Reading a minibinder interface on YdfH

A tyrosine near the C-terminus of the target offers a binder both an aromatic face and a hydroxyl group. The target is the putative HTH-type transcriptional regulator YdfH from Roseobacteraceae, and the binder is a helical minibinder of 67 residues. All structures and effects on binding described here are computed, so treat them as plausible estimates rather than measurements.

Target sequence: MSTSVDLVYEQVRQMAANFEFKPAERINESELSKRLGASRTPLREAMNRLTAEGLLVFEPGRGFFCQPLTPELVVHLYEVREALETAAIRAAVERASDDHIAAISEFLADTADRYADGTPTKEIVRLDEEFHLMIAELSSNPELVNMIKLTYERIRYVRWIAMRERIDITHSAHLHIFEALENRDAHAAEERMRTHIKTHNAEATEIVGKAYSNLYVPQH

Starting binder: MTPEELKRRYARYIRDVLGDSEEVREFVGIAARAPASSLGEVRLLFANELLYLMVRHPEEYVDRRLR

Here is the predicted structure of the unmutated complex.
């Protein structure tokens, strides 16, 4: 009828991906059921899917939580991102049409002026994600695209802090990556993508580490 | 050191470093009231509340007050 599992899944996924739940927040299922107009069964099925995808965590006896962030999780997710995105751009070099590559050139040109100090960081993160997803789409592998998208959703919260001071560096890195793609140079494309992601990994890890380092566990 | 003792230490520390605004008290209170069975879990809860504050007011909490 009006509240299929797929509809509920998409609604809760968007809430989690936009962090309407804080990291580590327990999900109030009764409140969410009322808000979404969904009965308990489709809501639980949707939340079980999101748990399997890593956007939520289920703790027996306690219920569902928005995934907590730790330095280790961020490092691991960036390693996954690196593996997936270097594979995606290598496939894009081989498989993309000239017209599809030109569309990325147009996107970079159309968005260049938005990489500026007055632009909200969330908008910068959105533009960065869009560039990377456009490249992933050129791999012609929807499984790869979906995995990359999920990785972004799980780390986006940290990126809203980490990307505040990297605006012009991010855009210039995108231009360097695009140059290698346009030239069909798989080795350069992979290396430039890898370097870009490793730089962001170090920055994101530092941000989460800052929160934890201010909270040491006292010794006896 | 018990989880409840560590919660009190973290709550005091955060208010001393970030100030005693209504916003800081609200989020410290959320972490302090959440159940925790280990010192590591207490640290995780408070760290994630700090991350939330850092997202909301990065110039104040990231650039000026936290190391």
């Amino acid at each position: 009828m009006s509240t299929s599992v797929d509809l509920v899944y998409e609604q809760v996924r968007q809430m989690a991906a936009n962090f309407e739940f804080k990291p580590a927040e327990r999900i109030n299922e009764s409140e969410l059921s009322k808000r979404l107009g969904a009965s308990r069964t489709p809501l639980r099925e949707a939340m079980n899917r999101l748990t399997a995808e890593g956007l939520l965590v289920f703790e027996p006896g306690r219920g569902f939580f928005c995934q907590p962030l730790t330095p280790e999780l961020v490092v691991h997710l960036y390693e996954v991102r690196e593996a997936l995105e270097t594979a995606a751009i290598r496939a894009a070099v081989e498989r993309a049409s000239d017209d599809h590559i030109a569309a990325i050139s147009e996107f970079l040109a159309d968005t260049a002026d938005r990489y500026a100090d007055g632009t909200p960081t969330k908008e910068i993160v959105r533009l960065d994600e869009e560039f990377h997803l456009m490249i992933a789409e050129l791999s012609s592998n929807p499984e790869l695209v979906n995995m990359i998208k999920l990785t972004y959703e799980r780390i986006r919260y940290v990126r809203w802090i980490a990307m505040r001071e990297r605006i012009d560096i991010t855009h210039s890195a995108h231009l360097h990556i695009f140059e290698a793609l346009e030239n069909r140079d798989a080795h350069a494309a992979e290396e430039r993508m890898r370097t870009h992601i490793k730089t962001h990994n170090a920055e994101a890890t530092e941000i989460v580490g800052k929160a934890y380092s201010n909270l040491y566990v006292p010794q006896h | 050191m018990t989880p409840e003792e560590l919660k009190r230490r973290y709550a005091r520390y955060i208010r001393d470093v970030l100030g005693d605004s209504e916003e800081v008290r609200e989020f410290v209170g959320i972490a302090a009231r959440a159940p925790a069975s280990s010192l590591g879990e207490v640290r995780l809860l408070f760290a994630n509340e700090l991350l939330y504050l850092m997202v909301r007011h990065p110039e104040e909490y990231v650039d000026r007050r936290l190391r």

That tyrosine is target Y212, and binder helix 3 lies across it. Helix 1 runs beside the target's tail, helix 2 sits near target K22, and helix 4 reaches target R164 and K210. Each mutant makes one replacement in the incumbent, the best binder so far, and is compared with it.

Does R67W compromise binding relative to the starting design?

Result: Yes, predicted binding is weaker. The binder's last residue only grazes target K210 and N214 as arginine, whereas tryptophan rests against A211 and N214. Contacts form elsewhere too, but binder D63 loses its salt bridge to target R164, and binder V62 its backbone hydrogen bond to target K210. Accommodating the large ring may unsettle helix 4.

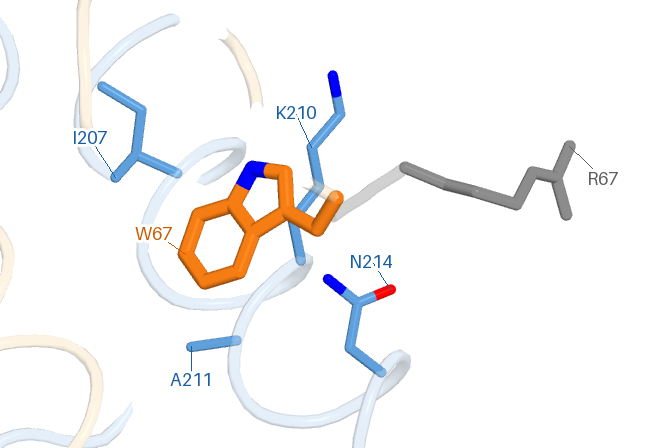
R67W, with the old side chain in gray, the new one in orange, and target I207, K210, A211 and N214 in blue. Here and below, any dashes link polar atoms that lie close in one sampled model; the discussion ignores those that don't recur across predictions.

Suppose N48S is introduced into the binder. What happens to its binding?

Result: It probably weakens greatly. N48, in helix 3, nestles against target P23, A24 and P68 while hydrogen bonding to Y212 and the L69 backbone. The serine mutant cannot be placed reliably on the target. Serine is polar too, but presumably too short to bridge those partners.

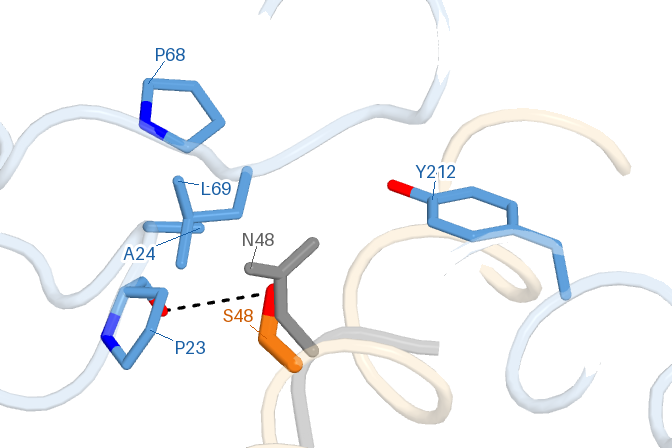
N48S beside target P23, A24, P68, L69 and Y212.

Would F46L hurt the binder's grip on the target?

Result: Yes, the prediction is much weaker binding. F46, in helix 3, only brushes target L215, yet the leucine mutant has no dependable bound arrangement. So slight a contact does not explain the loss; the ring may instead support the binder's own fold.

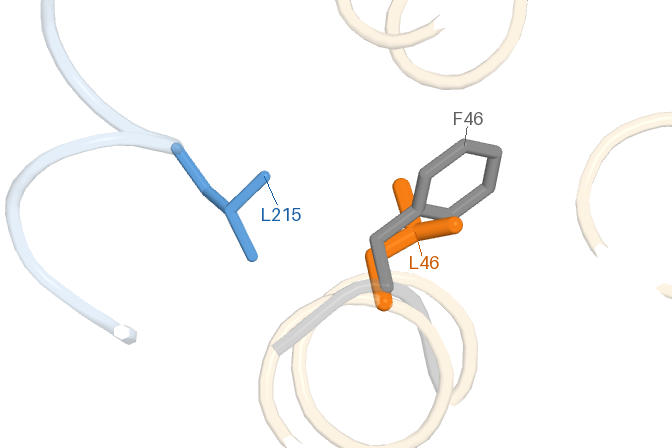
F46L near target L215.

Would the E49A mutant bind less well than the incumbent?

Result: No, it is predicted to bind better and becomes the incumbent. Helix 3 gives up the salt bridge from E49 to target K22, and alanine just skims target P23. In helix 2, binder E26 now pairs with that lysine, and binder F27 gains contact with the proline. Removing one glutamate may let a better placed one take over.

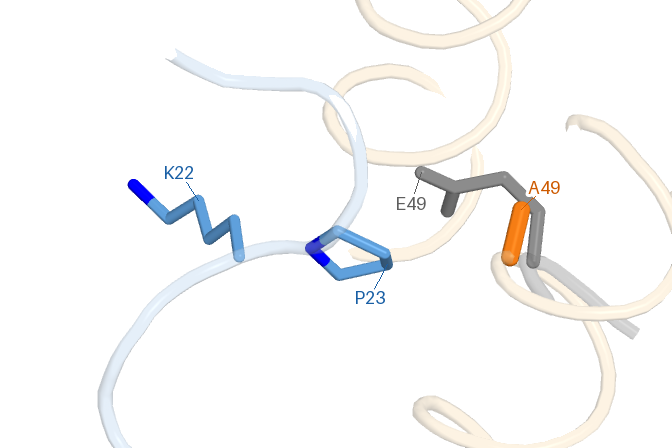
E49A with target K22 and P23.

If F27T were adopted, would it be worth keeping for binding purposes?

Result: Not especially; computed binding barely changes. The helix 2 ring lies against target K22 and P23, while threonine makes no lasting contact. Binder Y52 picks up contact with target K22, perhaps compensating, although binder N48 loses its hydrogen bond to target Y212. The incumbent stays.

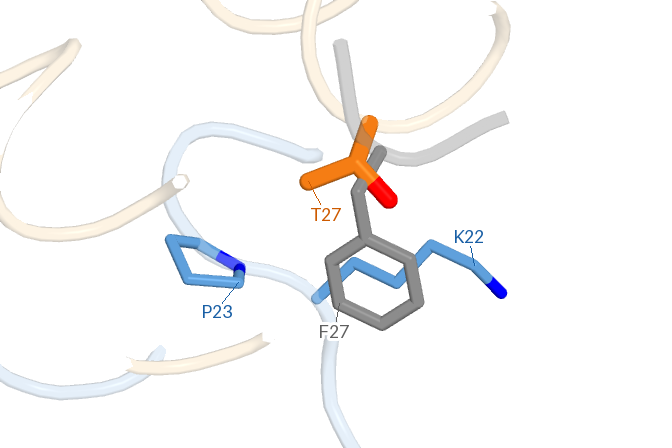
F27T next to target K22 and P23.

True or false: the R9M mutant binds less tightly than the incumbent.

Result: False; modelled binding is roughly equal, and R9 stays. In helix 1, arginine hardly reaches target Y216 and P218, whereas nonpolar methionine settles against the proline. Binder M1 and L6 lose their hold on that same proline, so the changes may cancel.

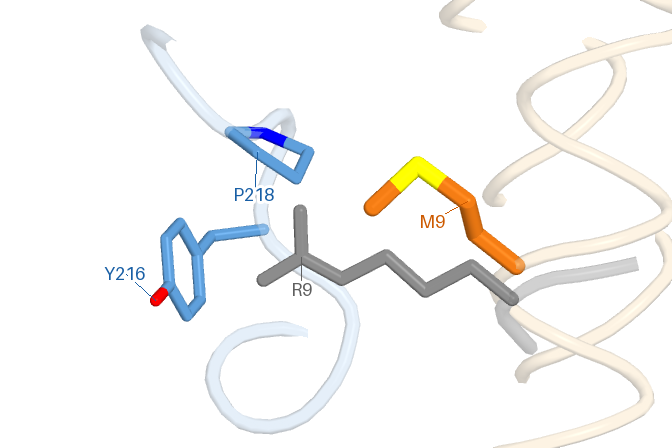
R9M beside target Y216 and P218.

Does N48Q compromise binding relative to the incumbent?

Result: Yes, it is predicted to. Glutamine retains the contacts with target P23, P68 and L69, including the hydrogen bonds to the L69 backbone and Y212. Only the contact between binder R43 and target V217 disappears, which explains little. Fitting a longer side chain into the same space may cost strain or flexibility.

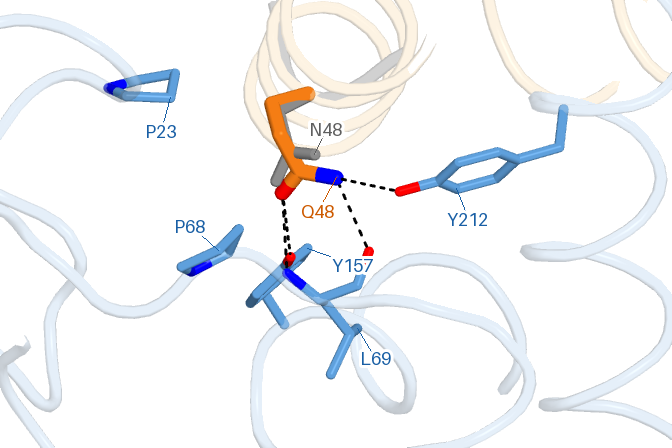
N48Q among target P23, P68, L69, Y157 and Y212.

Suppose the binder carries R67Y. What happens to its binding?

Result: Probably little change at all, so R67 remains. In this incumbent the terminal arginine forms a salt bridge with target E165, while tyrosine finds no stable partner. A charge pair at a presumably mobile chain end seems to be worth little.

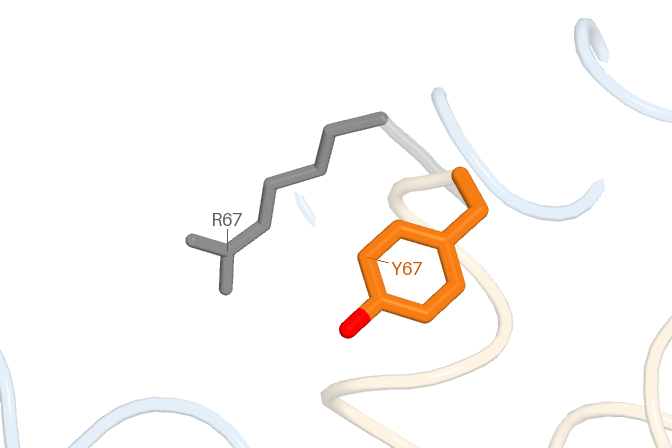
R67Y, with the old binder laid onto the new pose and no target residue close enough to draw.

Would V55L hurt the binder's grip?

Result: No, binding is expected to hold steady. V55, in helix 3, meets a hydrophobic patch of target F19, Y157, W160 and I161. Leucine keeps only Y157 and I161, and binder E59 loses a hydrogen bond to the target T121 backbone. The patch appears to tolerate extra bulk without rewarding it, and valine stays.

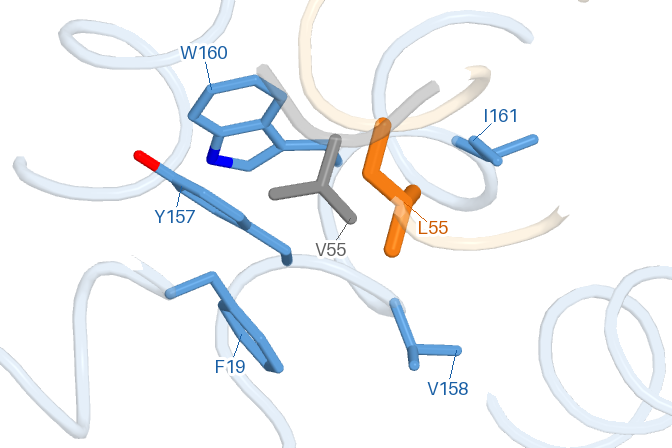
V55L with target F19, Y157, V158, W160 and I161.

Would the N48V mutant bind less well than the incumbent?

Result: Yes, far less well in the prediction. No trustworthy placement emerges for this mutant. Valine's branched, nonpolar side chain cannot reproduce asparagine's hydrogen bonds to target Y212 and the L69 backbone, which suggests that simply occupying the space beside target P23 and P68 is insufficient.

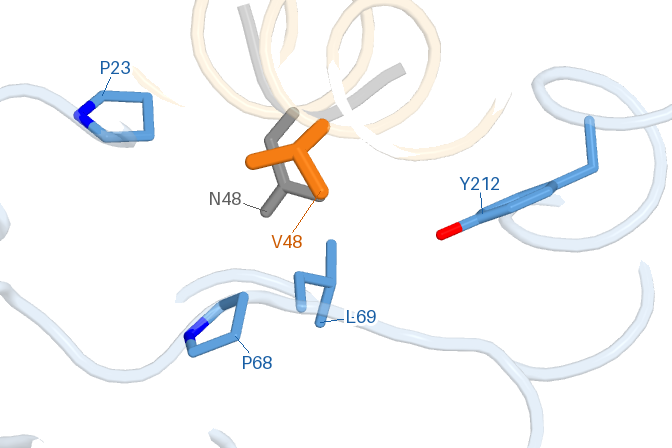
N48V amid target P23, P68, L69 and Y212.

If R65V were adopted, would it be worth keeping?

Result: Yes, predicted binding improves, and the incumbent becomes E49A+R65V. R65, in helix 4, has no persistent target contact, while V65 hydrogen bonds to target N214 through its backbone. Binder V62 now leans on target R164, and binder D63 forms a salt bridge with it, though some packing on target V217 and P23 is lost. Valine may act indirectly, changing how helix 4 sits.

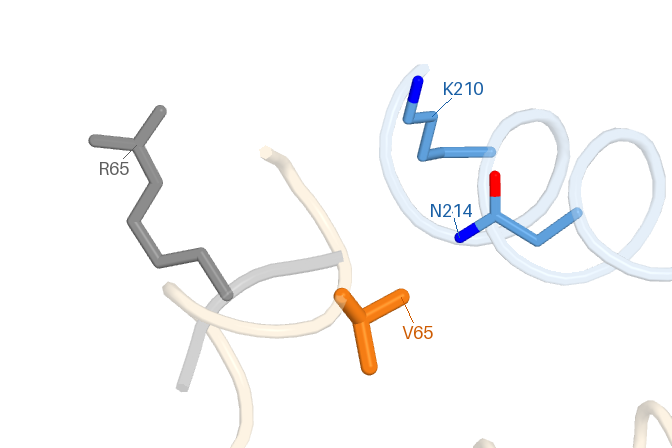
R65V near target K210 and N214.

True or false: the R67L mutant binds less tightly than the incumbent.

Result: False; computed binding is about equal, and the replacement is not kept. The terminal arginine now only grazes target K210, and leucine holds on to nothing. Binder R9 also slips off target P218. A hydrophobic side chain presumably adds little without a surface to cover.

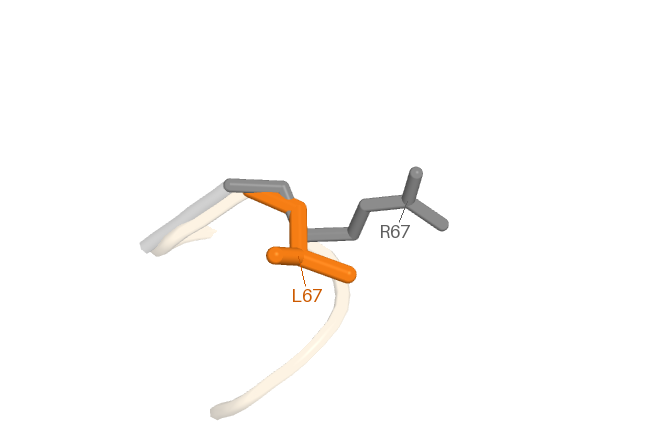
R67L, with no target residue near enough to be drawn.

Does L39F compromise binding relative to the incumbent?

Result: No, the predictions match. Early in helix 3, leucine makes glancing contact with target V217, and the larger phenylalanine rests fully against it. The added packing brings no clear benefit, possibly because the target's tail is flexible, so L39 stays.

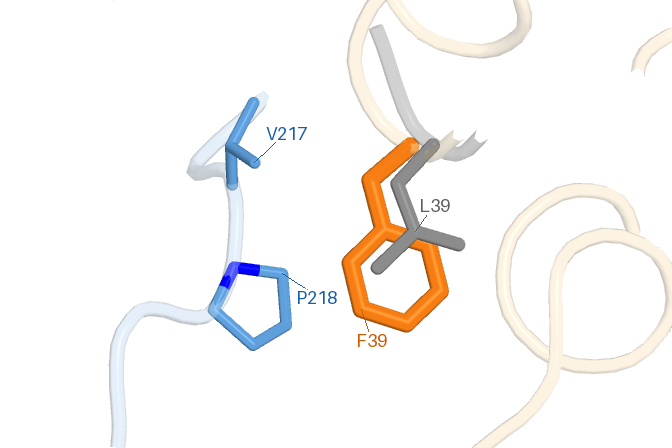
L39F beside target V217 and P218.

Suppose N48Q is introduced now that the binder also carries R65V. What happens to its binding?

Result: It probably weakens here too. Glutamine preserves the hydrogen bonds to target Y212 and the L69 backbone and adds contact with P23, while binder Y52 loses target Y157. A decline in both backgrounds suggests that the amide's exact reach matters.

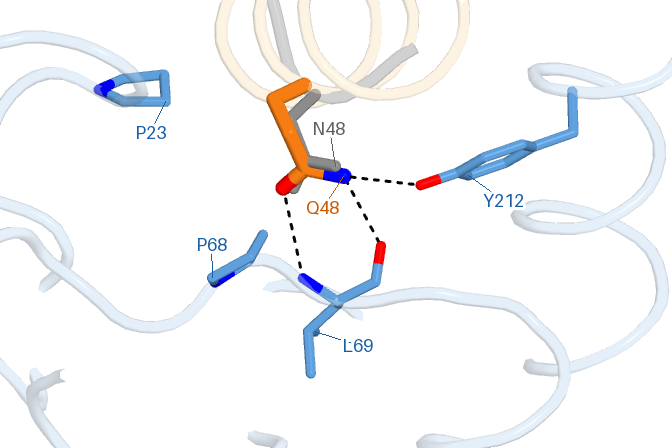
N48Q with target P23, P68, L69 and Y212.

Would F27V hurt the binder's grip on the target?

Result: No, the modelled grip improves, and F27V joins the incumbent. The ring's packing against target K22 and P23 shrinks to a light touch on K22. Binder N48 regains target P23 and binder R43 settles against target L215, though binder Y52 loses target Y157. A smaller helix 2 residue may let helix 3 seat better. Similarly sized threonine brings no gain, so valine's nonpolar character, or the presence of R65V, may also matter.

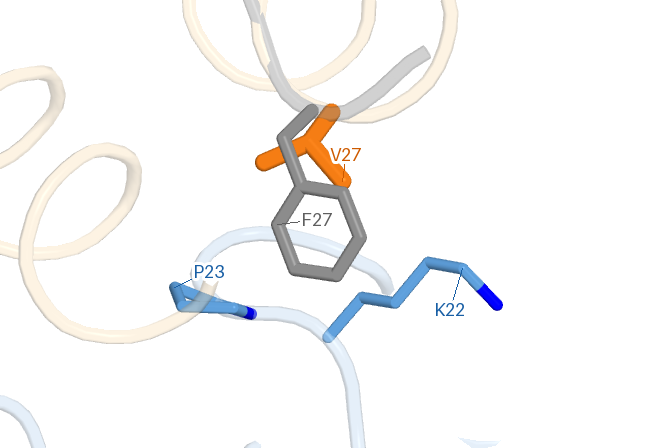
F27V next to target K22 and P23.

Would the Y13T mutant bind less well than the incumbent?

Result: No, it is predicted to bind about as well. Y13, in helix 1, hydrogen bonds to target N214 and lies against N214 and L215. Threonine keeps only the L215 contact, and binder L51 loses target L69. The tyrosine's hydrogen bond appears dispensable, but with no gain the incumbent stands.

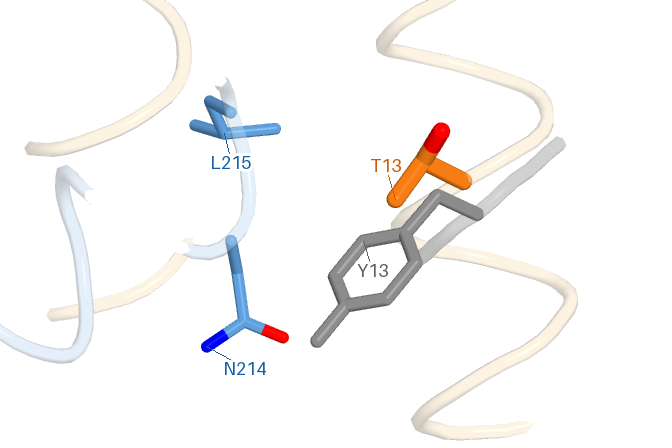
Y13T beside target N214 and L215.

If R43K were adopted, would it be worth keeping?

Result: Not especially; predicted binding hardly moves. From helix 3, arginine hydrogen bonds to the backbone of target Y212 and L215, while lysine reaches only Y212. Helix 1 loses hydrogen bonds to target N214 and L215 but gains packing on L215 and V217, which may balance the exchange. R43 stays.

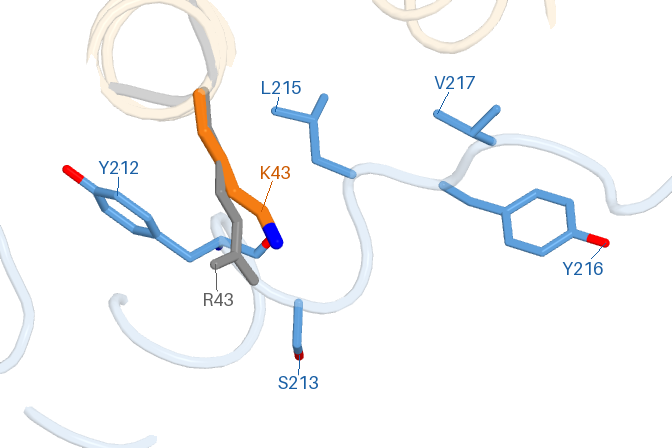
R43K with target Y212, S213, L215, Y216 and V217.

The best design overall is F27V+E49A+R65V. It is predicted to bind far better than the starting design, and its interface is modelled with confidence.

Final binder: MTPEELKRRYARYIRDVLGDSEEVREVVGIAARAPASSLGEVRLLFANALLYLMVRHPEEYVDRVLR

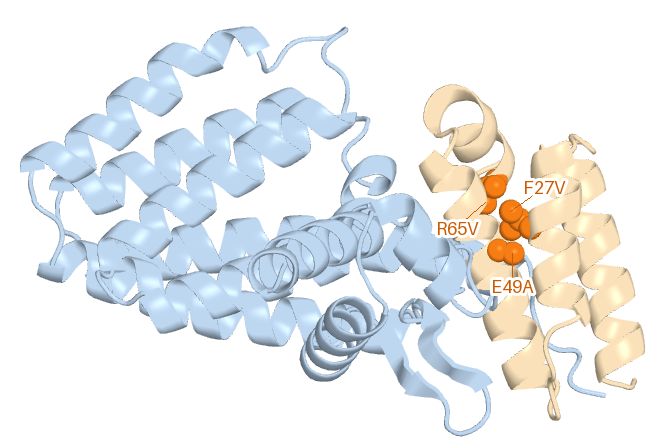
The whole final complex, with the target in pale blue, the binder in pale orange, and the side chains of F27V+E49A+R65V as orange spheres.

What does this target want from a binder? The predictions favor asparagine at binder position 48, linking target Y212 to the L69 backbone, and phenylalanine over leucine at binder position 46. Around them, binder L44, A47, L50, L51, Y52, M54 and V55 supply a largely hydrophobic face, although only V55 is varied here. Binder Y10 and R43 hydrogen bond to the backbone of the target's tail, and either arginine or lysine serves at 43.

At the binder's edges, the predictions favor modest nonpolar side chains: valine at 27 and 65 and alanine at 49, with binder E26 and D63 pairing with target K22 and R164 respectively. Binder positions 9, 13 and 39 tolerate the replacements tried without benefiting. The choices to avoid are serine, valine or glutamine at 48, leucine at 46, and tryptophan at 67.